# Side-chain replacements in a minibinder against a DoxX family protein

The target, a DoxX family protein from a Candidatus Manganitrophaceae bacterium (possibly a single domain), has the sequence: MHKLIALLKAGETPWGSIYLRVLALTYLGLAGVHFAGLLDYGDVRLEKMTTAAKTVSLIYGQIFAIGAVGLWMRRPWGVGLFFLIAFSQLAVYAGFPELIATTDKGLQTLEGFINYHISTLAIFALIRIQGR

The starting 67-residue minibinder has the sequence: NDKIIAIIILLHILDQLVFFDTLIDYYFDDDDGGGSPKTKKIKKIYKKIRDKIRDFAIELLIKVLAQ

Predicted complex (target, then binder):
Amino acid sequence: MHKLIALLKAGETPWGSIYLRVLALTYLGLAGVHFAGLLDYGDVRLEKMTTAAKTVSLIYGQIFAIGAVGLWMRRPWGVGLFFLIAFSQLAVYAGFPELIATTDKGLQTLEGFINYHISTLAIFALIRIQGR
Amino acid sequence: NDKIIAIIILLHILDQLVFFDTLIDYYFDDDDGGGSPKTKKIKKIYKKIRDKIRDFAIELLIKVLAQ
């Protein structure tokens, strides 16, 4: 139980604090691109998006934005959202990629998200293992 | 140690920039090229921010490796 609580308090350590702010900035960017898809600002057209892709974009646009705030403020609830978002997107994008993306470029983008979340989880774990 | 952690984070930031380049290309370019006029400003702003972050991260990485 001590180690679980310590993971949530990563913002109270020097390297944890720095990395949570890095995460927050990237989460803000990810929120932006999910909303851009819904608002038809880019070339990913709403007509081409599956119902699942629209749902994912709506939910994650909001939850990435909320997570970005919590991570920037280095709050334990922001770290909790980091874990929720990372594991949930990994499950959705690895489990149901064809429901989300119908083009090769879209599937490559989902693989990018998968690699991103694996990388952020790995770096977070490394920092926490080092006792920082 | 702190040097190794700093190197890993800086390399991770650079890798994240590559990932975001692919996101911007996917969301703000069409299949046939270029992107629409409405997205041109967004891509310009992104590129300015990306270049500043890249240059800062590389500068810090060089300083850490020189220690």
């Amino acid at each position: 139980m001590h180690k679980l609580i310590a993971l949530l308090k990563a913002g109270e350590t020097p390297w944890g604090s720095i990395y949570l702010r890095v995460l927050a900035l990237t989460y803000l960017g990810l929120a932006g691109v999910h909303f851009a898809g819904l608002l038809d600002y880019g070339d990913v057209r709403l007509e081409k998006m599956t119902t699942a892709a629209k749902t994912v974009s709506l939910i994650y646009g909001q939850i990435f934005a909320i997570g970005a705030v919590g991570l920037w403020m280095r709050r334990p609830w922001g770290v909790g959202l980091f874990f929720l978002i990372a594991f949930s997107q990994l499950a959705v994008y690895a489990g149901f990629p064809e429901l989300i993306a119908t083009t090769d470029k879209g599937l490559q983008t989902l693989e990018g998200f998968i690699n991103y979340h694996i990388s952020t989880l790995a770096i977070f774990a490394l920092i926490r293992i080092q006792g920082r | 140690n702190d040097k190794i952690i700093a190197i890993i984070i800086l390399l991770h930031i650079l890798d994240q920039l590559v990932f975001f380049d692919t996101l911007i290309d996917y969301y703000f370019d069409d299949d046939d090229g270029g992107g629409s006029p409405k997205t041109k400003k967004i891509k310009k702003i992104y590129k300015k921010i990306r270049d500043k972050i890249r240059d800062f991260a590389i500068e810090l990485l060089i300083k850490v490796l020189a220690q």

## The site

The binder's first helix lies along a largely hydrophobic, helical surface. Its N-terminal end meets target Trp15 and Arg132, its middle faces target Tyr19, Leu30, Phe113 and Tyr116, and its far end and the following loop reach target Val33, Gly37, Tyr41 and Lys105.

All structures and binding effects described here are inferred by computation, not observed. Each mutant carries replacements in the binder and is compared with the template, the best design so far, which stays in place unless a mutant improves on it.

## The end of the first helix

When I13E, Q16A and Y26Q are modeled together, the complex is destabilized. Glu13 and Ala16 only graze target Val22 and Tyr116, against which their predecessors pack. Gln26 hydrogen-bonds to target Thr109 but loses the tyrosine's contact with target Gly106. Thinner packing along the helix may outweigh the new bond, although no single replacement can be blamed.

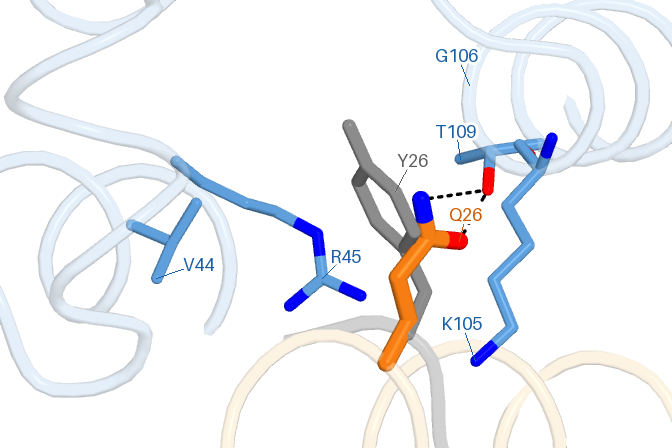
Y26Q, with the old side chain in gray, the new one in orange, and target residues including Lys105, Gly106 and Thr109 in blue. Throughout, dashed lines are the polar contacts of just the one model drawn; the discussion ignores those that don't recur across predictions.

Judged against the template, D25N with Y27R and F28Y confers diminished predicted binding. Arg27 exchanges the ring's packing against target Val33, Gly37 and Val44 for hydrogen bonds to the target loop's backbone. Tyr28 leaves target Ala36, and Asn25 loses a backbone hydrogen bond with target Lys105. A charged side chain may be a poor substitute for a ring on this nonpolar patch.

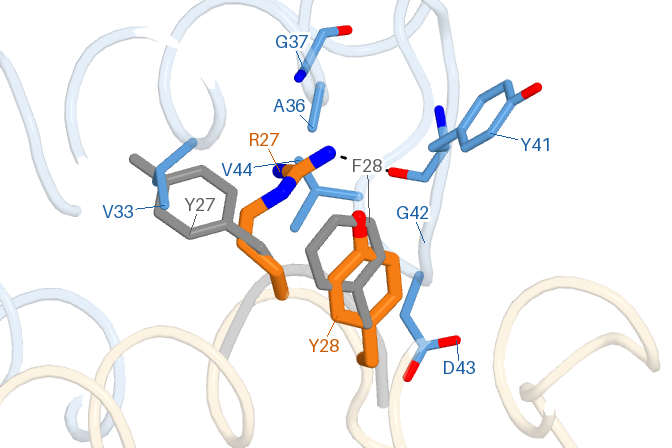
Y27R and F28Y beside target Val33, Ala36, Gly37 and Tyr41.

## The central helical face

The Q16L and D30E mutant's engagement with the target is expected to remain steady. Leu16 keeps target Tyr116 and also reaches target Thr26, while binder His12 loses some packing. Glu30 gives up a backbone hydrogen bond with target Asp43 but still places an acid beside it. Gains and losses may cancel.

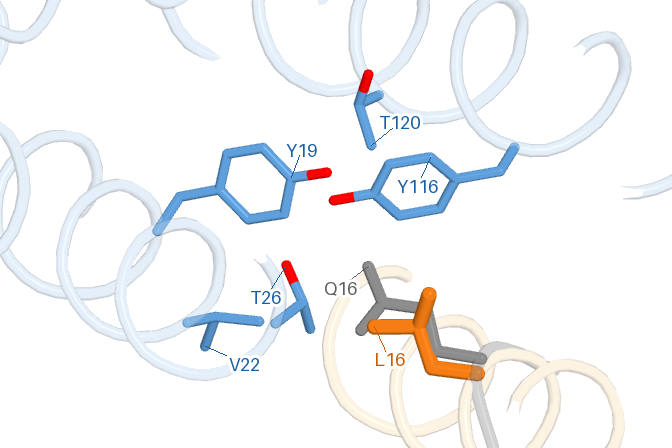
Q16L with target Val22, Thr26 and Tyr116.

F19L and D29P are predicted to leave the binder holding the target more tightly, and this mutant becomes the template. Leu19 retains the phenylalanine's contacts with target Gly112, Phe113 and Tyr116, though not Leu30. In the loop, Pro29 removes a negative charge near target Asp43 and rests against target Arg45. Relief of repulsion is a plausible contribution, but it cannot be separated from the fit of the leucine.

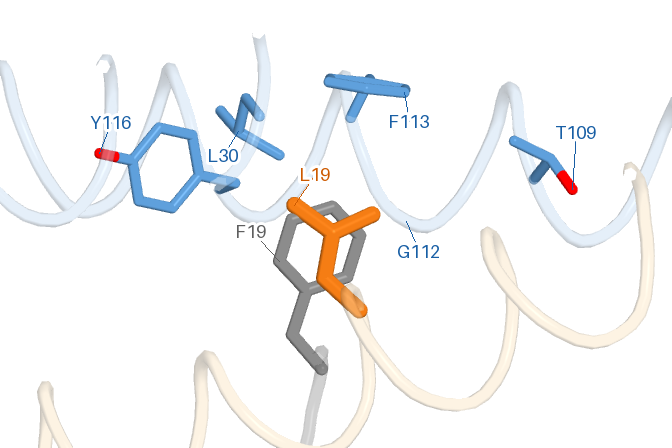
F19L with target Leu30, Gly112, Phe113 and Tyr116.

Relative to the template, H12L, T22N and Y26F make the computed interaction stronger, and all three are carried forward. Leu12 gives up a hydrogen bond to target Tyr19 but packs among target Tyr19, Tyr116, Thr120 and Ile123, a setting suited to a nonpolar side chain. Asn22 gains a backbone hydrogen bond with target Thr109. Phe26 stays against target Met49 and Gly106 while releasing target Lys105.

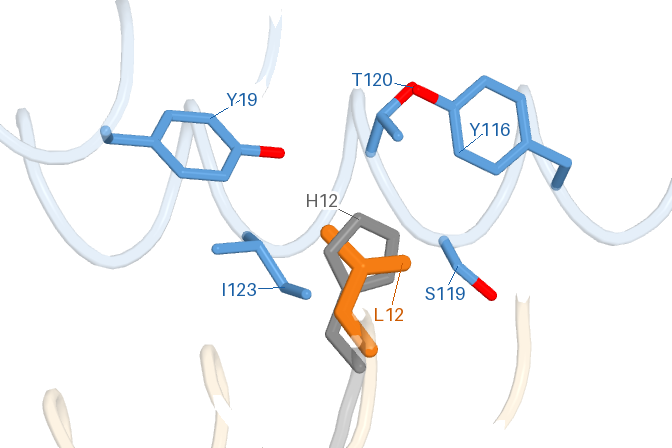
H12L among target Tyr19, Tyr116, Thr120 and Ile123.

If the binder undergoes D15Q and F20I, the complex is expected to form less readily. Gln15 hydrogen-bonds to target Ser119 and the backbone of target Asn115, where the aspartate has no stable partner. However, Phe20 spans target Thr26, Gly29, Leu30 and Val33, and isoleucine only brushes the last two. Binder Gln16 also loses its hydrogen bond to target Thr26. These losses seem to outweigh the new bonds.

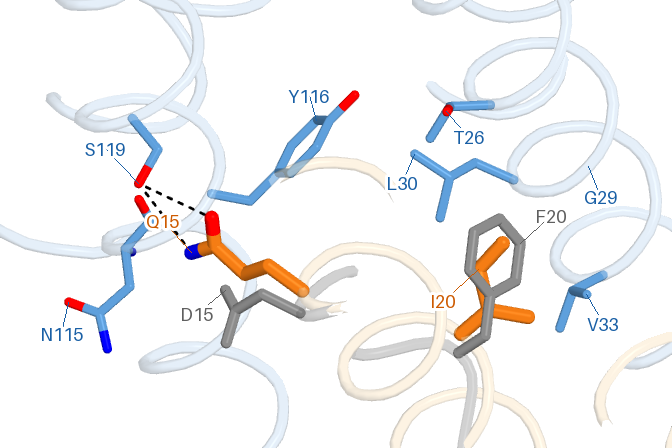
F20I and D15Q with target Thr26, Leu30, Val33, Asn115 and Ser119.

When I8L, L19M and D31N are modeled, the stability of the complex is essentially unaffected. Leu8 meets target Ile123 as isoleucine does, and Met19 adds target Leu30 to the leucine's contacts. Asn31 forfeits a salt bridge to target Lys105, but binder Asp25 forms one instead. The chemistry of the interface is thus largely conserved.

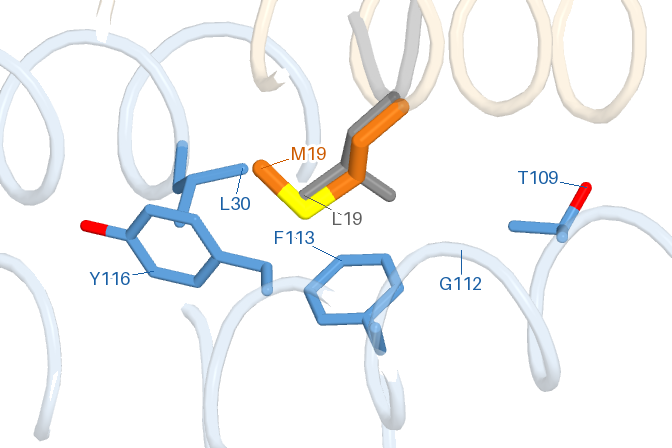
L19M with target Leu30, Phe113 and Tyr116.

Judged against the template, F20I with F26Y and K38P confers greatly diminished predicted binding. Ile20 again scarcely reaches its patch, and binder Gln16 again loses its bond to target Thr26. Tyr26 keeps the ring packing but lacks the backbone hydrogen bond with target Arg45. Pro38 loses contact with target Asp40 and might also disturb the binder's second helix.

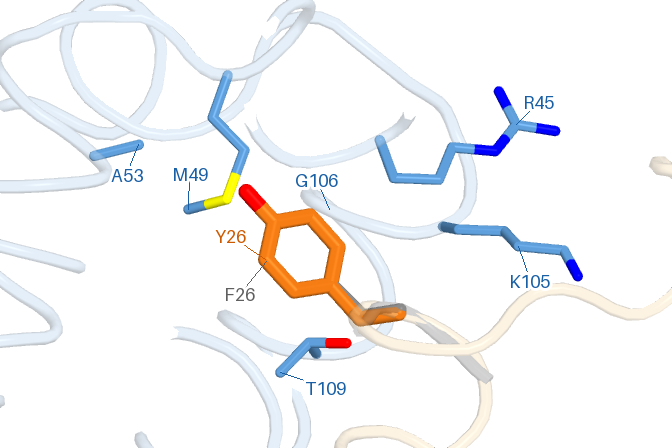
F26Y near target Arg45, Met49, Lys105 and Gly106.

With N1S, L12H, N22D and F26Y, modeled engagement with the target remains about level. His12 recovers the hydrogen bond to target Tyr19 but loses target Thr120, and Asp22 adds a bond to target Gln108. Ser1 and Tyr26 lose bonds with target Gln130 and Arg45, respectively. Since positions 12 and 26 revert here without clear cost, neither Leu12 nor Phe26 appears indispensable.

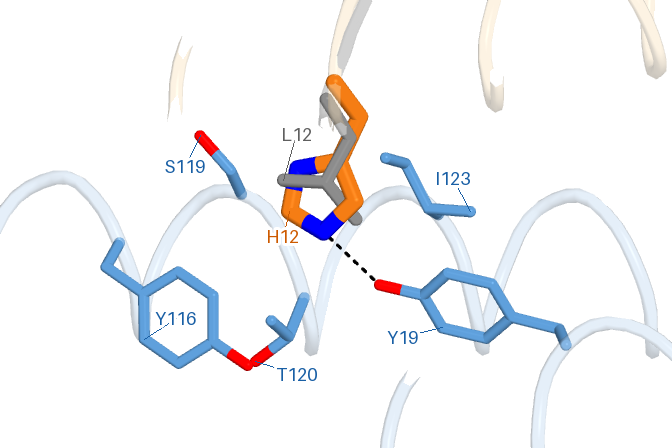
L12H among target Tyr19, Tyr116, Thr120 and Ile123.

## The aromatic residues and their neighbors

A6S, F20M, F26Y and F28Y are predicted to leave the binder attached far less tightly. Ser6 hardly meets target Trp15, Met20 loses target Thr26, and Tyr26 lacks the backbone bond with target Arg45. Tyr28 trades packing against target Ala36, Gly37 and Asp40 for a hydrogen bond to the backbone of that alanine. Erosion of packing at several sites may explain the large decline.

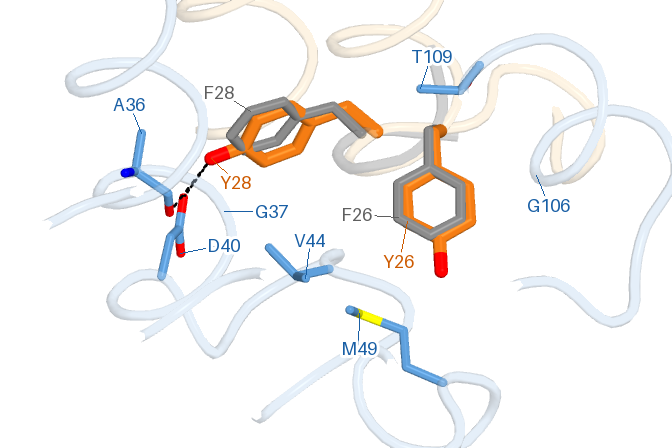
F26Y and F28Y with target Ala36, Gly37, Asp40 and Met49.

Relative to the template, I24Y, Y27F and D31T make the computed interaction much weaker. In the template, Ile24 touches target Val33, Tyr27 packs beside it and hydrogen-bonds to target Ser57, and Asp31 pairs with target Lys105. The mutant cannot be placed reliably on the target, so crowding at position 24 or loss of the polar links remains conjecture.

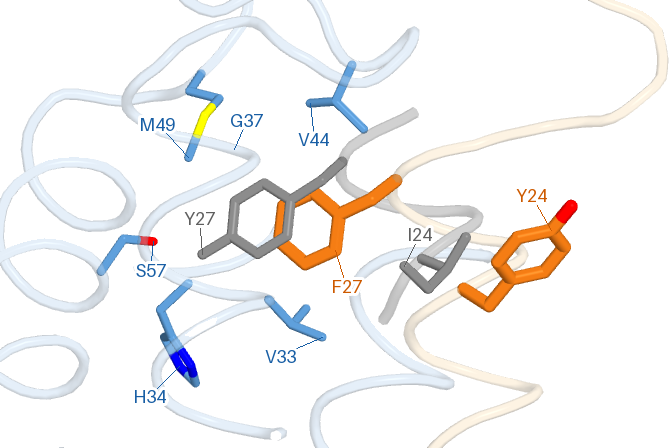
Y27F and I24Y with target Val33, His34 and Ser57.

If the binder receives N1S, D15Q, Q16A and K41I, the complex is expected to form more readily, and this mutant becomes the template. Gln15 again bonds to target Ser119 and the backbone of target Asn115, now with binder Phe20 intact. Ala16 keeps target Tyr116 but loses target Thr26, Ser1 gives up a bond to target Gln130, and position 41 stays off the interface. The glutamine's bonds are the most evident gain, though its effect is not isolated.

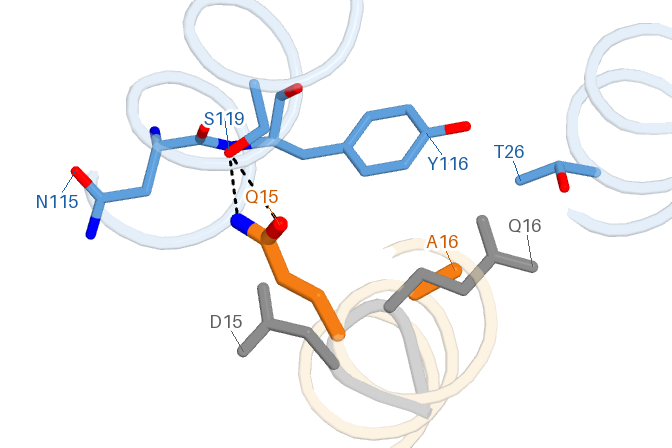
Q16A and D15Q with target Thr26, Asn115, Tyr116 and Ser119.

When F20I, G35P and F56K are modeled, the complex is about as stable as before. Ile20 retains only target Leu30 from the ring's patch, and positions 35 and 56 make no lasting contact. Binder Ala16 now reaches target Thr26. This template has no Gln16 hydrogen bond to lose, which may be why it tolerates F20I, but the accompanying replacements differ too.

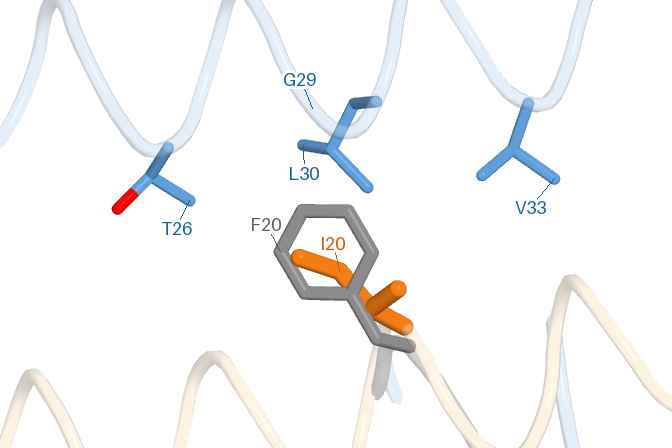
F20I facing target Thr26, Gly29, Leu30 and Val33.

## The helix ends and the adjoining loop

Judged against the template, D2R with F26T and F28L confers sharply diminished predicted binding. Arg2 loses the aspartate's hydrogen bond to target Trp15 and its salt bridge with target Arg132. Thr26 bonds to target Thr109 but leaves target Met49 and Gly106, while Leu28 shifts from target Ala36, Gly37 and Asp40 to Tyr41. Both ends of the interface seem to loosen together.

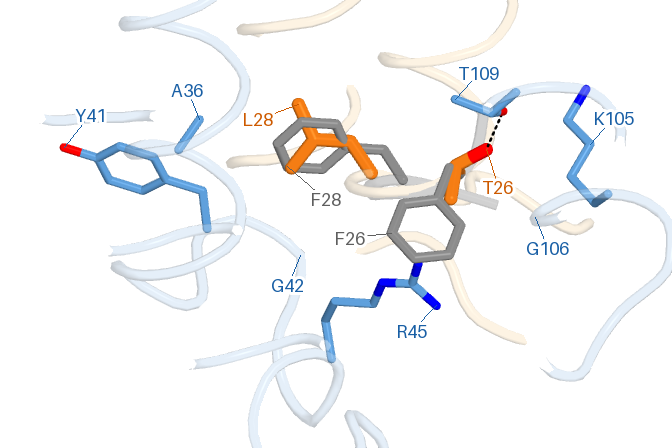
F26T and F28L with target Ala36, Tyr41, Gly106 and Thr109.

The D2F, L19V and F26M mutant's engagement with the target is expected to fade. Phe2 still lies against target Trp15 but cannot supply the aspartate's polar bonds. The shorter Val19 loses target Leu30, and Met26 moves from target Met49 and Gly106 to Thr109. Any of these changes could contribute.

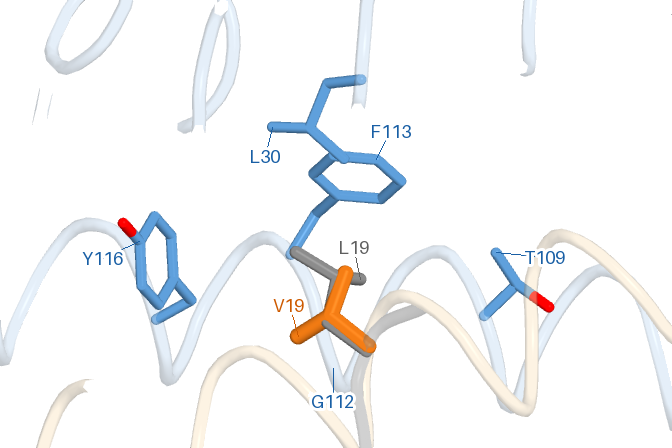
L19V with target Leu30, Gly112, Phe113 and Tyr116.

I8S, Y27H, F28N and S36T are predicted to leave the binder holding the target much less tightly. His27 keeps only target Gly37, losing packing against target Val33 and His34 and bonds with target Arg45 and Ser57. Asn28 abandons the phenylalanine's patch. Ser8 still meets target Ile123 and position 36 remains peripheral, so loss of the two large rings is the likeliest cause.

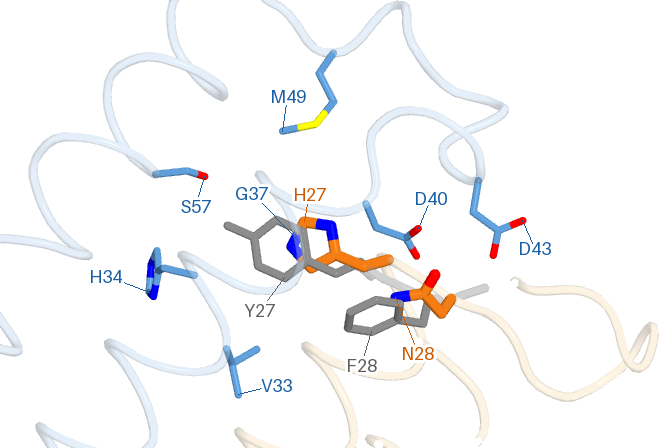
Y27H and F28N with target Val33, His34, Gly37, Asp40 and Ser57.

Relative to the template, L23K, Y27W and F28L make the modeled interaction far weaker. Lys23 hydrogen-bonds to target His34 but brings a charge into the leucine's place between target Val33 and Phe113. Trp27 packs broadly and bonds to the target backbone, yet loses the bond to target Ser57. Leu28 retains only target Ala36. The new contacts may not repay burial of a charge and reduced loop packing.

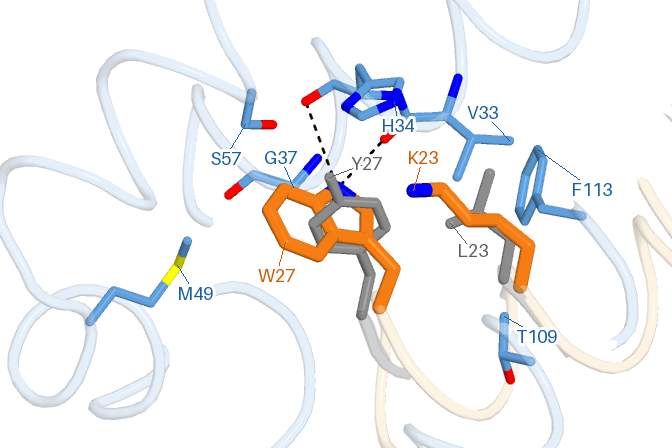
Y27W and L23K with target Val33, His34, Ser57 and Phe113.

If the binder undergoes I13V, L23V, F28W and K38L, the complex is expected to form less readily. Val13 scarcely reaches target Val22, and Val23 loses target His34 and Thr109, suggesting that valine is too short at these sites. Trp28 keeps target Ala36 and Gly37 but not Asp40, and Leu38 lacks the lysine's contact with target Tyr41.

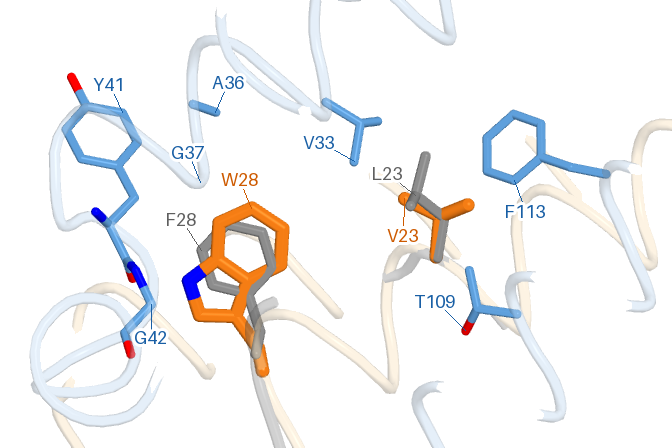
F28W and L23V with target Val33, Ala36, Gly37 and Phe113.

When L23E, Y27F and K38Y are modeled, the complex is destabilized. Glu23 loses target His34 and sets a carboxylate against nonpolar target Val33 and Phe113. Phe27 preserves the ring packing but lacks the bonds with target Ser57 and Arg45, and Tyr38 leaves target Tyr41. Both the charge and the missing hydroxyl are plausible costs.

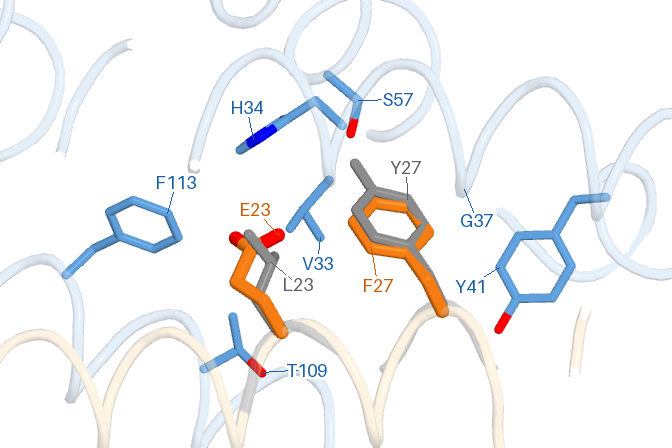
Y27F and L23E with target Val33, His34, Ser57 and Phe113.

## The whole interface

The best design carries N1S, H12L, D15Q, Q16A, F19L, T22N, Y26F, D29P and K41I. Its interface is modeled with confidence, and its predicted binding is far better than that of the starting design.

Its sequence is: SDKIIAIIILLLILQALVLFDNLIDFYFPDDDGGGSPKTKIIKKIYKKIRDKIRDFAIELLIKVLAQ

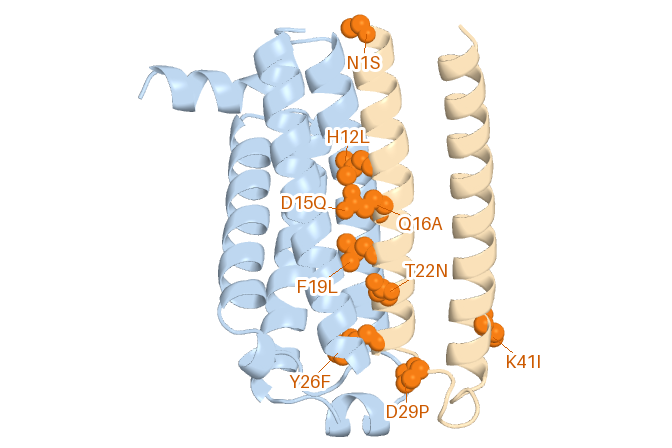
The final complex, with the target in pale blue, the binder in pale orange, and side chains that differ from the start as orange spheres.

The predictions favor a helix with a continuous nonpolar face and polar bonds along its edges, although every preference is inferred from combined replacements. Binder Ile5, Ala6, Ile9 and Ile13 cover the surface from target Trp15 to Val22, while binder Leu12, Leu19 and Leu23 follow target Tyr19, Tyr116, Phe113 and Val33. Histidine can be accommodated at position 12, as can methionine at 19. Phenylalanine gives the broadest coverage at position 20, though isoleucine is tolerated in one mutant bearing Ala16.

At the end of the helix, the predictions favor aromatic rings: Phe26 against target Met49, Tyr27 reaching target Ser57 with its hydroxyl, and Phe28 over target Ala36 and Gly37. The favored polar residues are Asp2 beside target Trp15 and Arg132, Gln15 beside target Asn115 and Ser119, and asparagine or aspartate at 22 beside target Gln108. Uncharged proline at 29 avoids placing an acid near target Asp43.

The predictions disfavor designs that charge or shorten position 23, remove the acid at 2, replace Ile13 with a smaller or charged residue, take the ring from 26, or exchange Tyr27 or Phe28, even for other aromatics. A new hydrogen bond seldom appears to compensate for lost packing on this target.